# Designing a minibinder against a Limimaricola acyl-CoA thioesterase

The site on this acyl-CoA thioesterase from Limimaricola poses a problem of mixed chemistry. Its strands present leucine, valine and isoleucine side chains among arginines and a glutamate, with an acidic loop alongside. A binder has to cover nonpolar surface without leaving nearby charges buried and unpaired.

Target sequence: MSGAVEMKLDPQAQAEKRTQEMWDEDTASKAMGMELLEVGPGTAVMRMRVREDMVNGHGTLHGGLTFAFADSVFAFAANSYDYQAVGVQCDIVYHAPGRLGDVLIGTGTEVTRAGRSGLYDVAVRREDGTLIASFRGNSRIVTPRAK

Starting design, a helical minibinder of 73 residues: MDPIEELLSAGPSAAEIERTLRENLFALVFSDRPDYPEVLARWRKELAEANPDWAELFDRLAARIERLKARRQ

Co-folded model of the target and the binder:
């Protein structure tokens, strides 16, 4: 009963399958200590602890690493469908510094999809709910997978 | 102002409520901070005072997110 059912997965199962395939090969996100917590159609939630090798001499998280974290969340949300999508434009607004020891949660949510384009928001928060950064990514479908 | 008070002051839509509750619950639950039960209780009280349906939504989201965390042990 396995193969035919997988070809007709419901949207949640499709998101889980696709993002598992991506996660298995995502050496960059794993090297940064990211964790994929939850996925759904157009959504992804990830976690990352701010380590000593991610901060400057004042204990402040490198903004580029905040961007990389948000970008990973965006990538999983955008690739939660049965196609391959890449980022084509992204921007970030930094609201507060990340600090050594913070546990960051990135929550990616689809704003819209139109044709080959997608728009996604990522909120990066630490444990007390403080918004560290707001990220927006524009994606483009480049390779329909199997359908 | 805490994130729930801030959310409620903005006059949010139902979709904004759910999205922001989810974001904050993930941040709190997966932080492993020891005082999160007190924070959960405070947030729930604020939501219930504003709208009992939002407190019910909060309970469903919190339970789901806590189950997800427990499964990852």
């Amino acid at each position: 009963m396995s193969g035919a059912v997988e070809m007709k997965l419901d949207p949640q199962a499709q998101a889980e399958k696709r993002t598992q395939e991506m996660w298995d090969e995502d050496t960059a996100s794993k090297a940064m200590g990211m964790e994929l917590l939850e996925v759904g159609p157009g959504t992804a939630v990830m976690r990352m602890r701010v380590r000593e090798d991610m901060v400057n001499g004042h204990g402040t998280l490198h903004g580029g690493l905040t961007f990389a974290f948000a970008d990973s969340v965006f990538a999983f949300a955008a690739n939660s469908y049965d196609y391959q999508a890449v980022g084509v434009q992204c921007d970030i607004v930094y609201h507060a510094p990340g600090r050594l020891g913070d546990v960051l949660i990135g929550t990616g949510t689809e704003v819209t999809r139109a044709g080959r384009s997608g728009l996604y928001d990522v909120a990066v928060r630490r444990e007390d709910g403080t918004l560290i950064a707001s990220f927006r990514g524009n994606s483009r479908i480049v390779t329909p997978r199997a359908k | 102002m805490d994130p729930i008070e801030e959310l409620l002051s903005a006059g949010p839509s139902a979709a904004e409520i759910e999205r922001t509750l989810r974001e904050n619950l993930f941040a709190l639950v997966f932080s492993d901070r020891p005082d999160y039960p007190e924070v959960l209780a405070r947030w729930r009280k604020e939501l219930a005072e504003a709208n009992p349906d939002w407190a019910e939504l909060f309970d469903r989201l919190a339970a789901r997110i806590e189950r997800l965390k427990a499964r990852r042990q």

All structures and binding effects described here are computed, not measured. Each candidate is compared with the parent, the best design up to that point, and every edit is in the binder.

## Candidate 1

Valine in place of Leu28 leaves predicted affinity about the same, and the parent stays. Both side chains only graze the target's Glu127 from helix 2, so shortening this one probably gives up little.

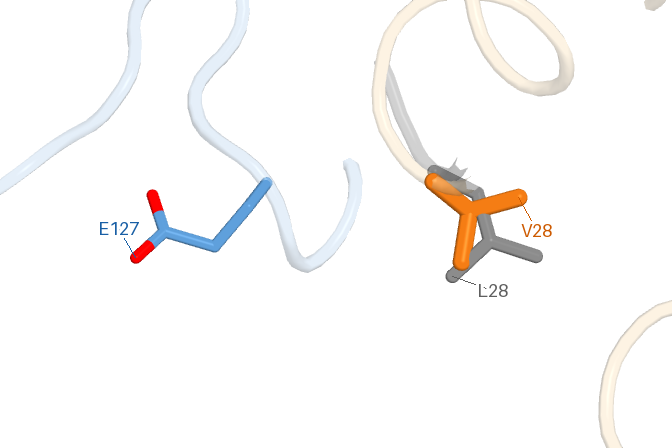
Valine in place of Leu28 near Glu127, with the old side chain gray, the new one orange and target residues blue. Here and below, any dashes link polar atoms that lie close in one sampled model; only those that persist from model to model count as bonds in the text.

## Candidate 2

With tyrosine in place of Asp32, predicted affinity falls, and the edit is dropped. This loop aspartate forms a salt bridge with the target's Arg47. Neutral tyrosine cannot supply that charge pair, which may be why the model finds no reliable binding pose.

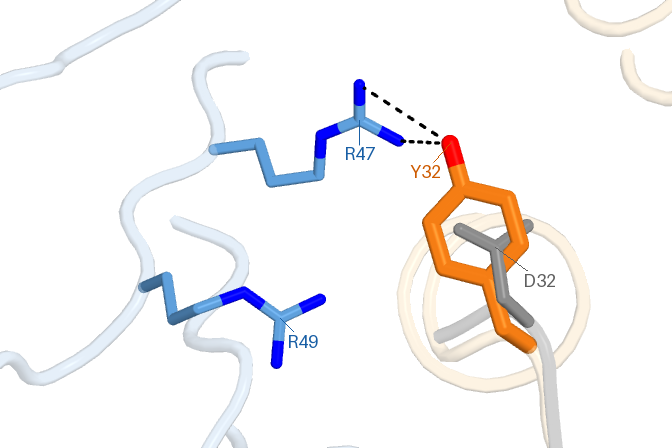
Tyrosine in place of Asp32, with target Arg47 and Arg49.

## Candidate 3

Valine in place of Phe30 has a large negative predicted effect and is not kept. In helix 2, Phe30 rests against the target's Leu37 and hydrogen-bonds to Arg47 through the backbone. The candidate cannot be docked with confidence. Valine may be too short to reach Leu37, and its β-branch suits a helix poorly.

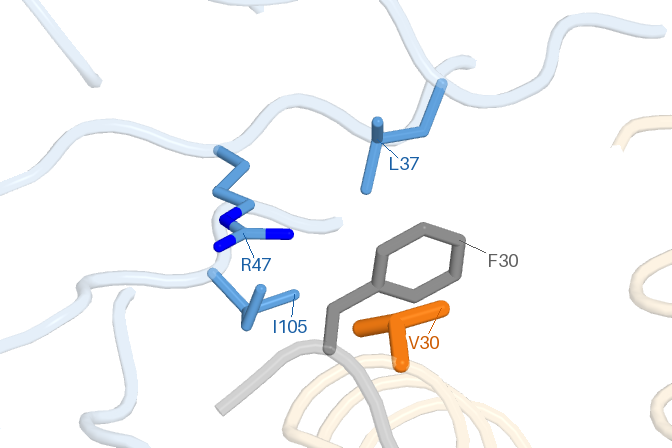
Valine in place of Phe30, with target Leu37, Arg47 and Ile105.

## Candidate 4

Histidine in place of Phe26, methionine in place of Ala27 and asparagine in place of Arg64 are together computed to be strongly unfavorable. In the parent, which stays, Phe26 covers target Glu38 and Val45, Ala27 meets Ile105, and Arg64 in helix 4 pairs with Glu38. No dependable pose remains. Added polarity, crowding at Ile105 or the removed charge could each contribute.

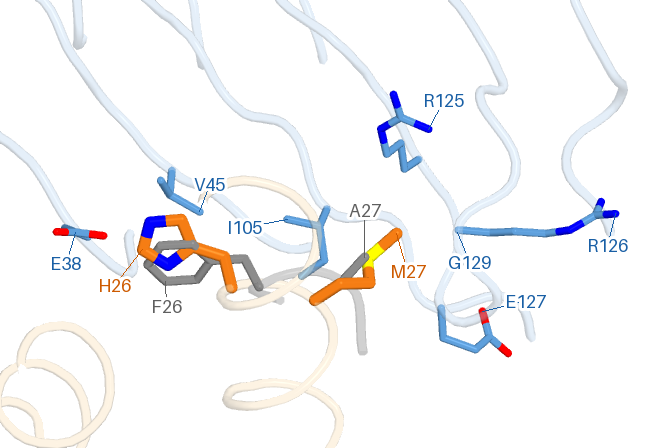
Histidine in place of Phe26 and methionine in place of Ala27, with target residues including Glu38, Val45 and Ile105.

## Candidate 5

With histidine in place of Phe30, alanine in place of Asp32 and tyrosine in place of Leu68, the design is far less likely to bind, by the model, and is set aside. The old residues contact target Leu37, Arg47 and Glu38, respectively, while the new ones have no trustworthy placement. Weakening a nonpolar contact while removing a salt bridge is a plausible cause, though no edit is isolated.

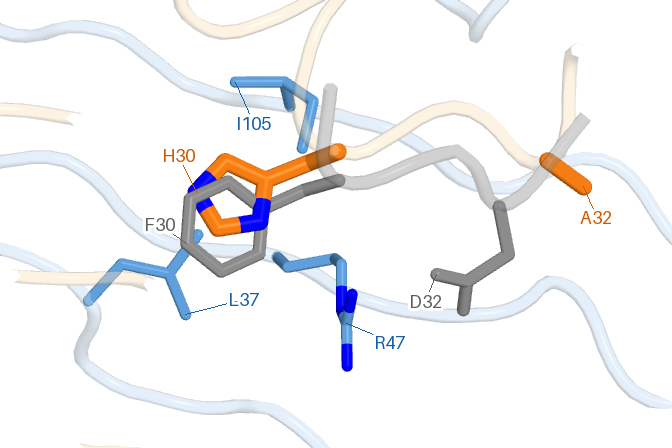
Histidine in place of Phe30 and alanine in place of Asp32, with target Leu37, Arg47 and Ile105.

## Candidate 6

Tyrosine in place of Pro3, threonine in place of Arg19 and asparagine in place of Ala27 make predicted affinity fall sharply, so the parent stands. Pro3 only brushes target Asp128 and Gly129, and Arg19 brushes Thr109, whereas Ala27 sits against Ile105. A polar amide beside that isoleucine is one suspect, but the pose is too uncertain to tell.

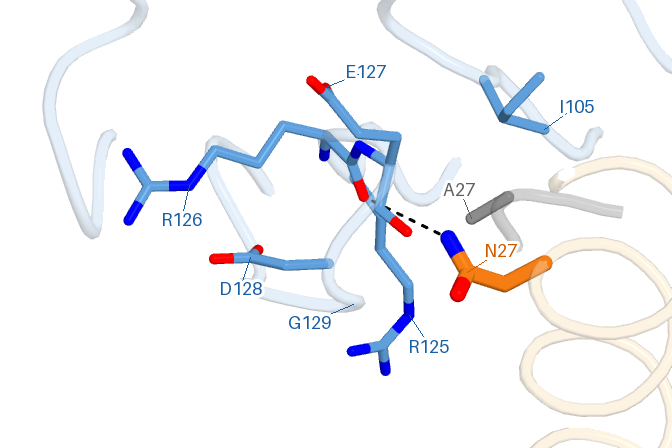
Asparagine in place of Ala27, with target Ile105 and the stretch from Arg125 to Gly129.

## Candidate 7

Alanine in place of Pro3, leucine in place of Phe30 and glutamine in place of Glu46 have a neutral predicted effect and are not adopted. Leu30 preserves the contacts with target Leu37 and Arg47, Ala3 skims Gly129, and position 46 has no lasting target contact. Binder Glu23 and Ser31 gain packing with Arg125 and Val103, while Arg22 and Phe26 lose hold of target Glu38. These shifts may cancel.

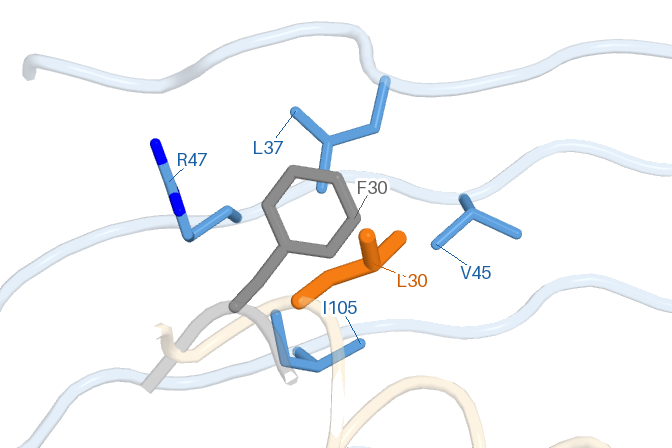
Leucine in place of Phe30, with target Leu37, Val45, Arg47 and Ile105.

## Candidate 8

Combining leucine in place of Phe30, tryptophan in place of Ser31 and glutamate in place of Asp32 is computed to be highly unfavorable. The pose becomes uncertain, and the parent stays. Leucine was tolerated in candidate 7, so suspicion falls on the others. Tryptophan may not fit where serine meets target Glu127, and the longer glutamate may misalign the salt bridge to Arg47.

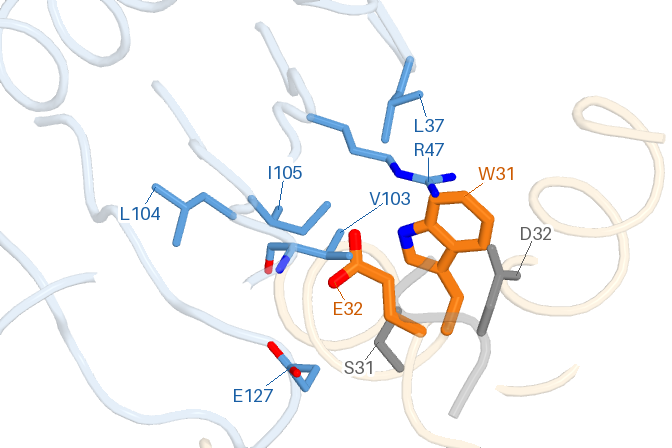
Tryptophan in place of Ser31 and glutamate in place of Asp32, overlaid on the parent's pose, with target residues including Arg47, Val103 and Glu127.

## Candidate 9

With glutamine in place of Ala10, methionine in place of Asn24 and leucine in place of Phe26, the design is predicted to bind much more tightly and becomes the parent. Met24 keeps the contact with target Arg125 and also reaches Gly129. Leu26 retains Val45 but leaves Glu38, and position 10 makes no stable contact.

Binder Glu23, Ser31 and Trp43 gain packing with target Arg125, Val103 and Asp128, respectively, while binder Arg64 and Arg72 lose their salt bridges to Glu38 and Glu35. Helix 2 may be settling more snugly on the strands, but the credit belongs to the edits as a set.

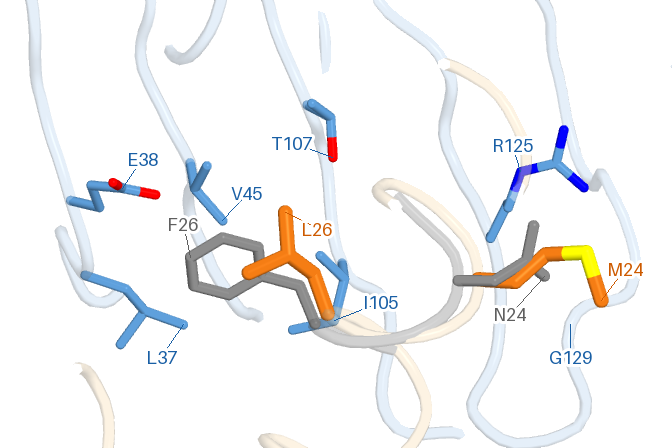
Leucine in place of Phe26 and methionine in place of Asn24, with target residues including Glu38, Val45, Arg125 and Gly129.

## Candidate 10

Leucine in place of Phe30, now alone, has a positive predicted effect and is carried forward. The contact with target Leu37 and the backbone hydrogen bond to Arg47 persist, while binder Arg22 loses its salt bridge to Glu38. The contacts do not explain the gain. Leucine may offer the reach valine lacks with less bulk than phenylalanine.

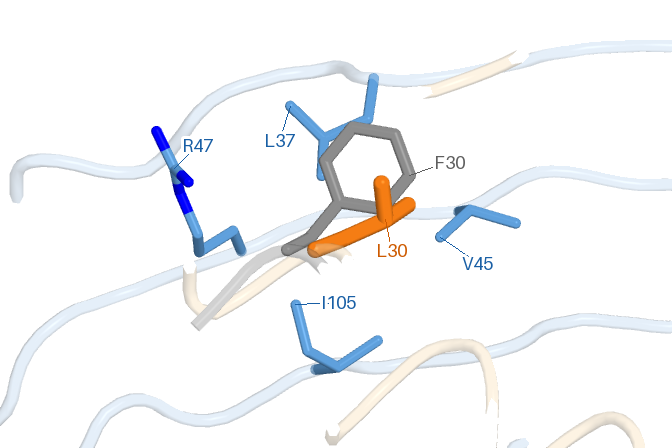
Leucine in place of Phe30, with target Leu37, Val45, Arg47 and Ile105.

## Candidate 11

Predicted affinity rises with alanine in place of Pro3, serine in place of Thr20 and isoleucine in place of Leu68, and all three enter the parent. Where Pro3 grazes target Asp128, Ala3 brings helix 1 against Gly129. Ser20 stays marginal to Arg125, and Ile68 still leans on Glu38. The closer approach to the loop may help, although Ala3 was also part of the neutral candidate 7.

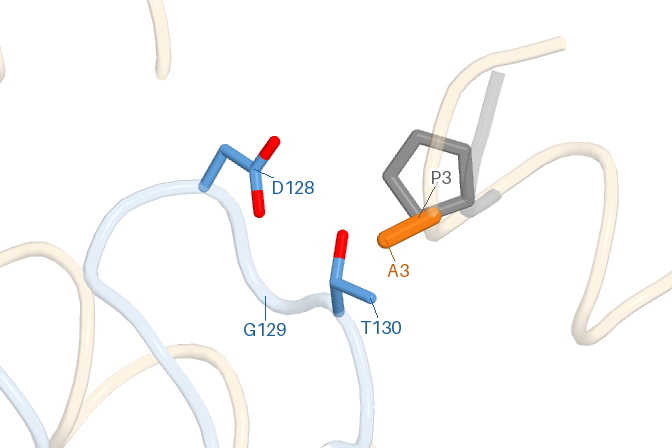
Alanine in place of Pro3, with target Asp128, Gly129 and Thr130.

## Candidate 12

Leucine in place of Met24 makes little predicted difference, so methionine stays. Both lie along target Arg125, and leucine also touches Gly129. Either nonpolar chain seems able to cover the hydrocarbon part of the arginine.

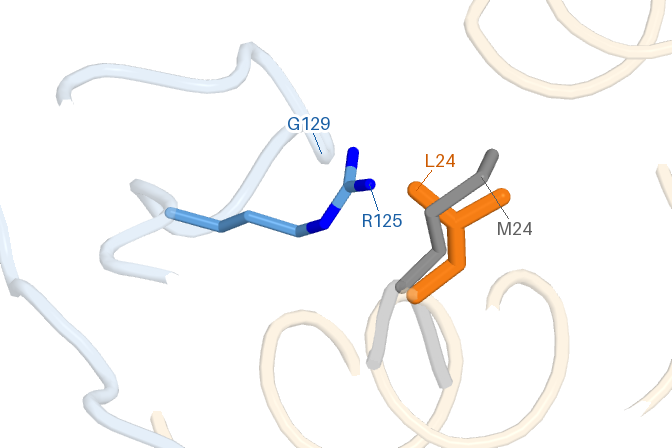
Leucine in place of Met24, with target Arg125 and Gly129.

## Candidate 13

Methionine in place of Leu26 is computed to be about neutral and is not kept. Leu26, which in this parent rests on target Thr107, gives way to a chain that touches Val45, and binder Glu23 also loses Thr107. This looks like an even trade between neighboring patches.

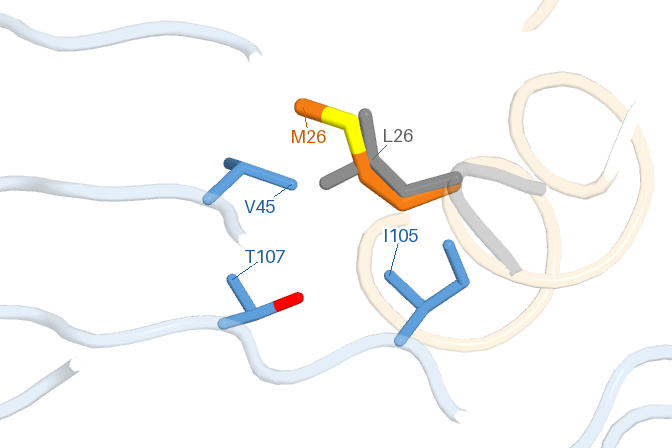
Methionine in place of Leu26, with target Val45, Ile105 and Thr107.

## Candidate 14

With glutamine in place of Leu26, phenylalanine in place of Leu30 and alanine in place of Arg33, the design is predicted to bind more weakly and is dropped. Gln26 swaps packing for a hydrogen bond with target Thr107, and Phe30 keeps leucine's contacts. Ala33 still touches target Glu127 but lacks arginine's hydrogen bond to its backbone, and binder Arg71 loses a salt bridge to Glu38. Undoing candidate 10's edit may account for part of the decline.

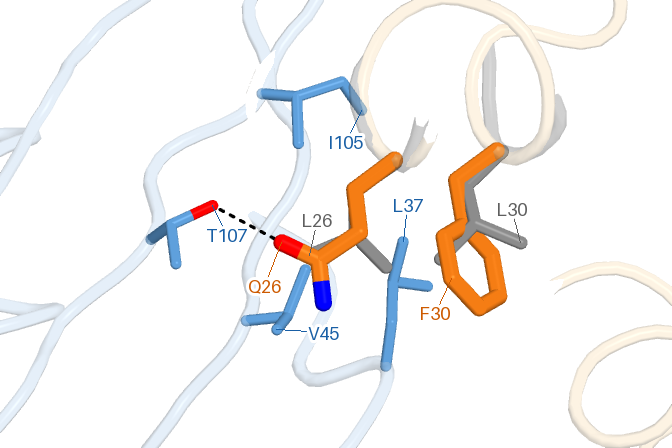
Phenylalanine in place of Leu30 and glutamine in place of Leu26, with target Leu37, Val45, Ile105 and Thr107.

## Candidate 15

Aspartate in place of Ser31 makes predicted affinity fall steeply, and serine stays. At the end of helix 2, Ser31 nestles against target Val103 and Glu127. A carboxylate there would face both a nonpolar side chain and a like charge, which probably explains why no convincing pose emerges.

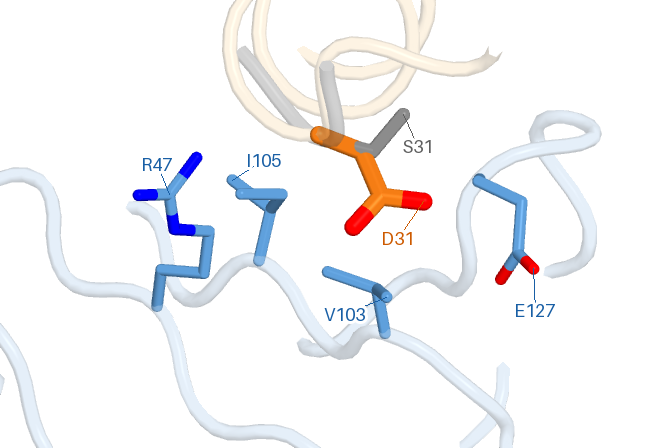
Aspartate in place of Ser31, overlaid on the parent's pose, with target Arg47, Val103, Ile105 and Glu127.

## Candidate 16

For threonine in place of Ser20, aspartate in place of Met24 and phenylalanine in place of Leu30, the predicted effect is strongly negative. The model cannot place the binder reliably, and the parent holds. Thr20 and Phe30 both occur in earlier parents, which points tentatively to Asp24. Despite its complementary charge, it may cover target Arg125 poorly and compete with binder Glu23, which already pairs with that arginine.

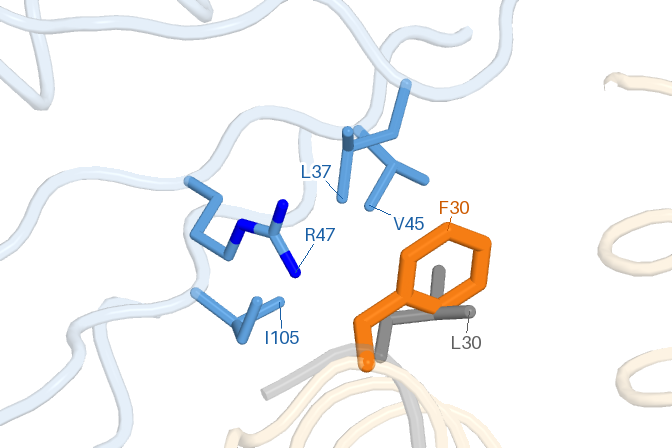
Phenylalanine in place of Leu30, overlaid on the parent's pose, with target Leu37, Val45, Arg47 and Ile105.

## Candidate 17

Lysine in place of Arg22, phenylalanine in place of Leu26 and phenylalanine in place of Arg33 are computed to be unfavorable and are discarded. Lys22 gives up faint contacts with target Thr107 and Thr109, and Phe26 meets Val45 instead of Thr107. Phe33 touches target Glu127 without bonding to its backbone. Candidate 14 loses the same bond, suggesting that it matters, though neither isolates it.

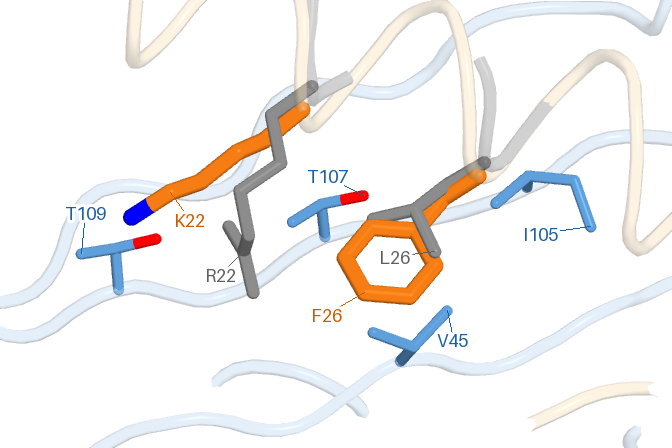
Phenylalanine in place of Leu26 and lysine in place of Arg22, with target Val45, Ile105, Thr107 and Thr109.

## Candidate 18

Tyrosine in place of Met24, arginine in place of Leu28 and tryptophan in place of Arg72 leave the design much less likely to bind, by the model. In the parent, which stays, Met24 covers target Arg125, Leu28 grazes Glu127, and Arg72 lies against Leu37 and hydrogen-bonds to its backbone. Either new ring might crowd the interface, but without a credible pose the cause is unresolved.

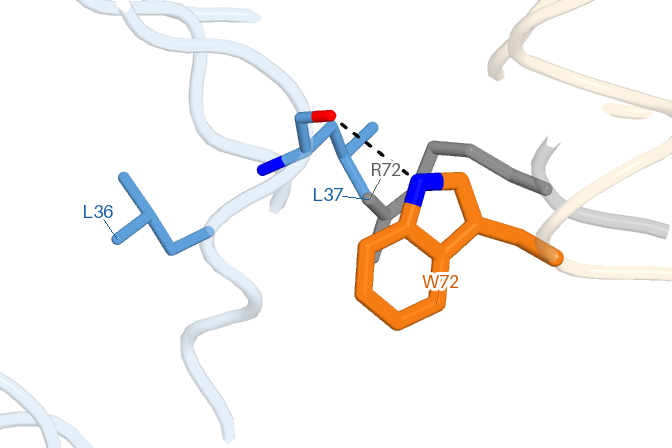
Tryptophan in place of Arg72, with target Leu36 and Leu37.

## Candidate 19

Asparagine in place of Arg22 leaves predicted affinity essentially unchanged and is not adopted. Light contacts with target Thr107 and Thr109 disappear, while binder Met24 picks up Gly129. Position 22 appears peripheral in this parent.

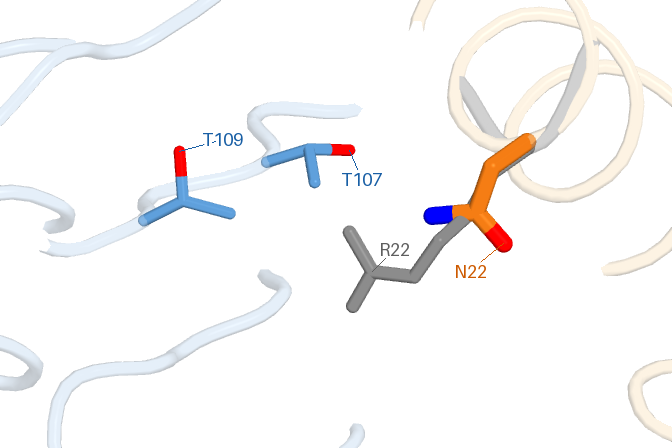
Asparagine in place of Arg22, with target Thr107 and Thr109.

## The final design and what the target favors

The best design overall is candidate 11, which carries Ala3, Gln10, Ser20, Met24, Leu26, Leu30 and Ile68. Its interface is modelled with confidence, and it is predicted to bind much more tightly than the start.

Final sequence: MDAIEELLSQGPSAAEIERSLREMLLALVLSDRPDYPEVLARWRKELAEANPDWAELFDRLAARIERIKARRQ

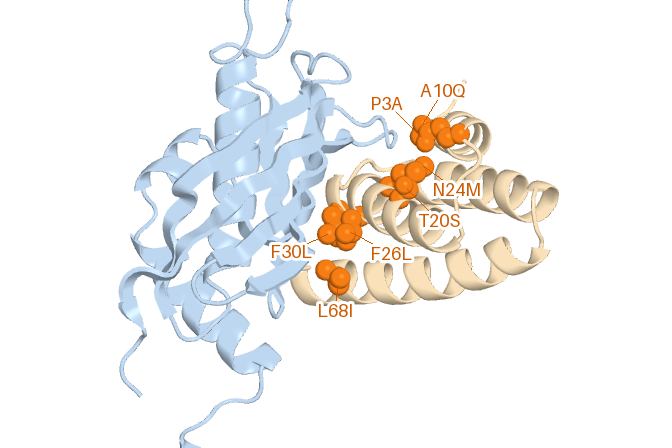
The final complex, with the target pale blue, the binder pale orange and side chains that differ from the start as orange spheres.

The predictions favor an interface carried by helix 2, with medium-sized nonpolar side chains: leucine at binder position 30 against target Leu37, methionine or leucine at 24 along Arg125, and leucine or methionine at 26 near Thr107 and Val45. Small residues appear to suit position 27, over Ile105, and position 31, beside Val103 and Glu127, although 27 is never varied alone.

Around this core, the favored design pairs binder Glu23, Asp32 and Arg71 with target Arg125, Arg47 and Glu38, respectively. Binder Arg33 and Arg72 hydrogen-bond to the target backbone at Glu127 and Leu37. Binder Ala3 and Trp43 meet the target's loop, and Ile68 rests on Glu38. Positions 22 and 28 tolerate the single edits tried.

The predictions argue most directly against valine at 30, aspartate at 31 and tyrosine at 32. With less certainty, since these edits come in groups, they also disfavor aspartate or tyrosine at 24, larger residues at 27, tryptophan at 31, and removing the arginines at 33 and 72.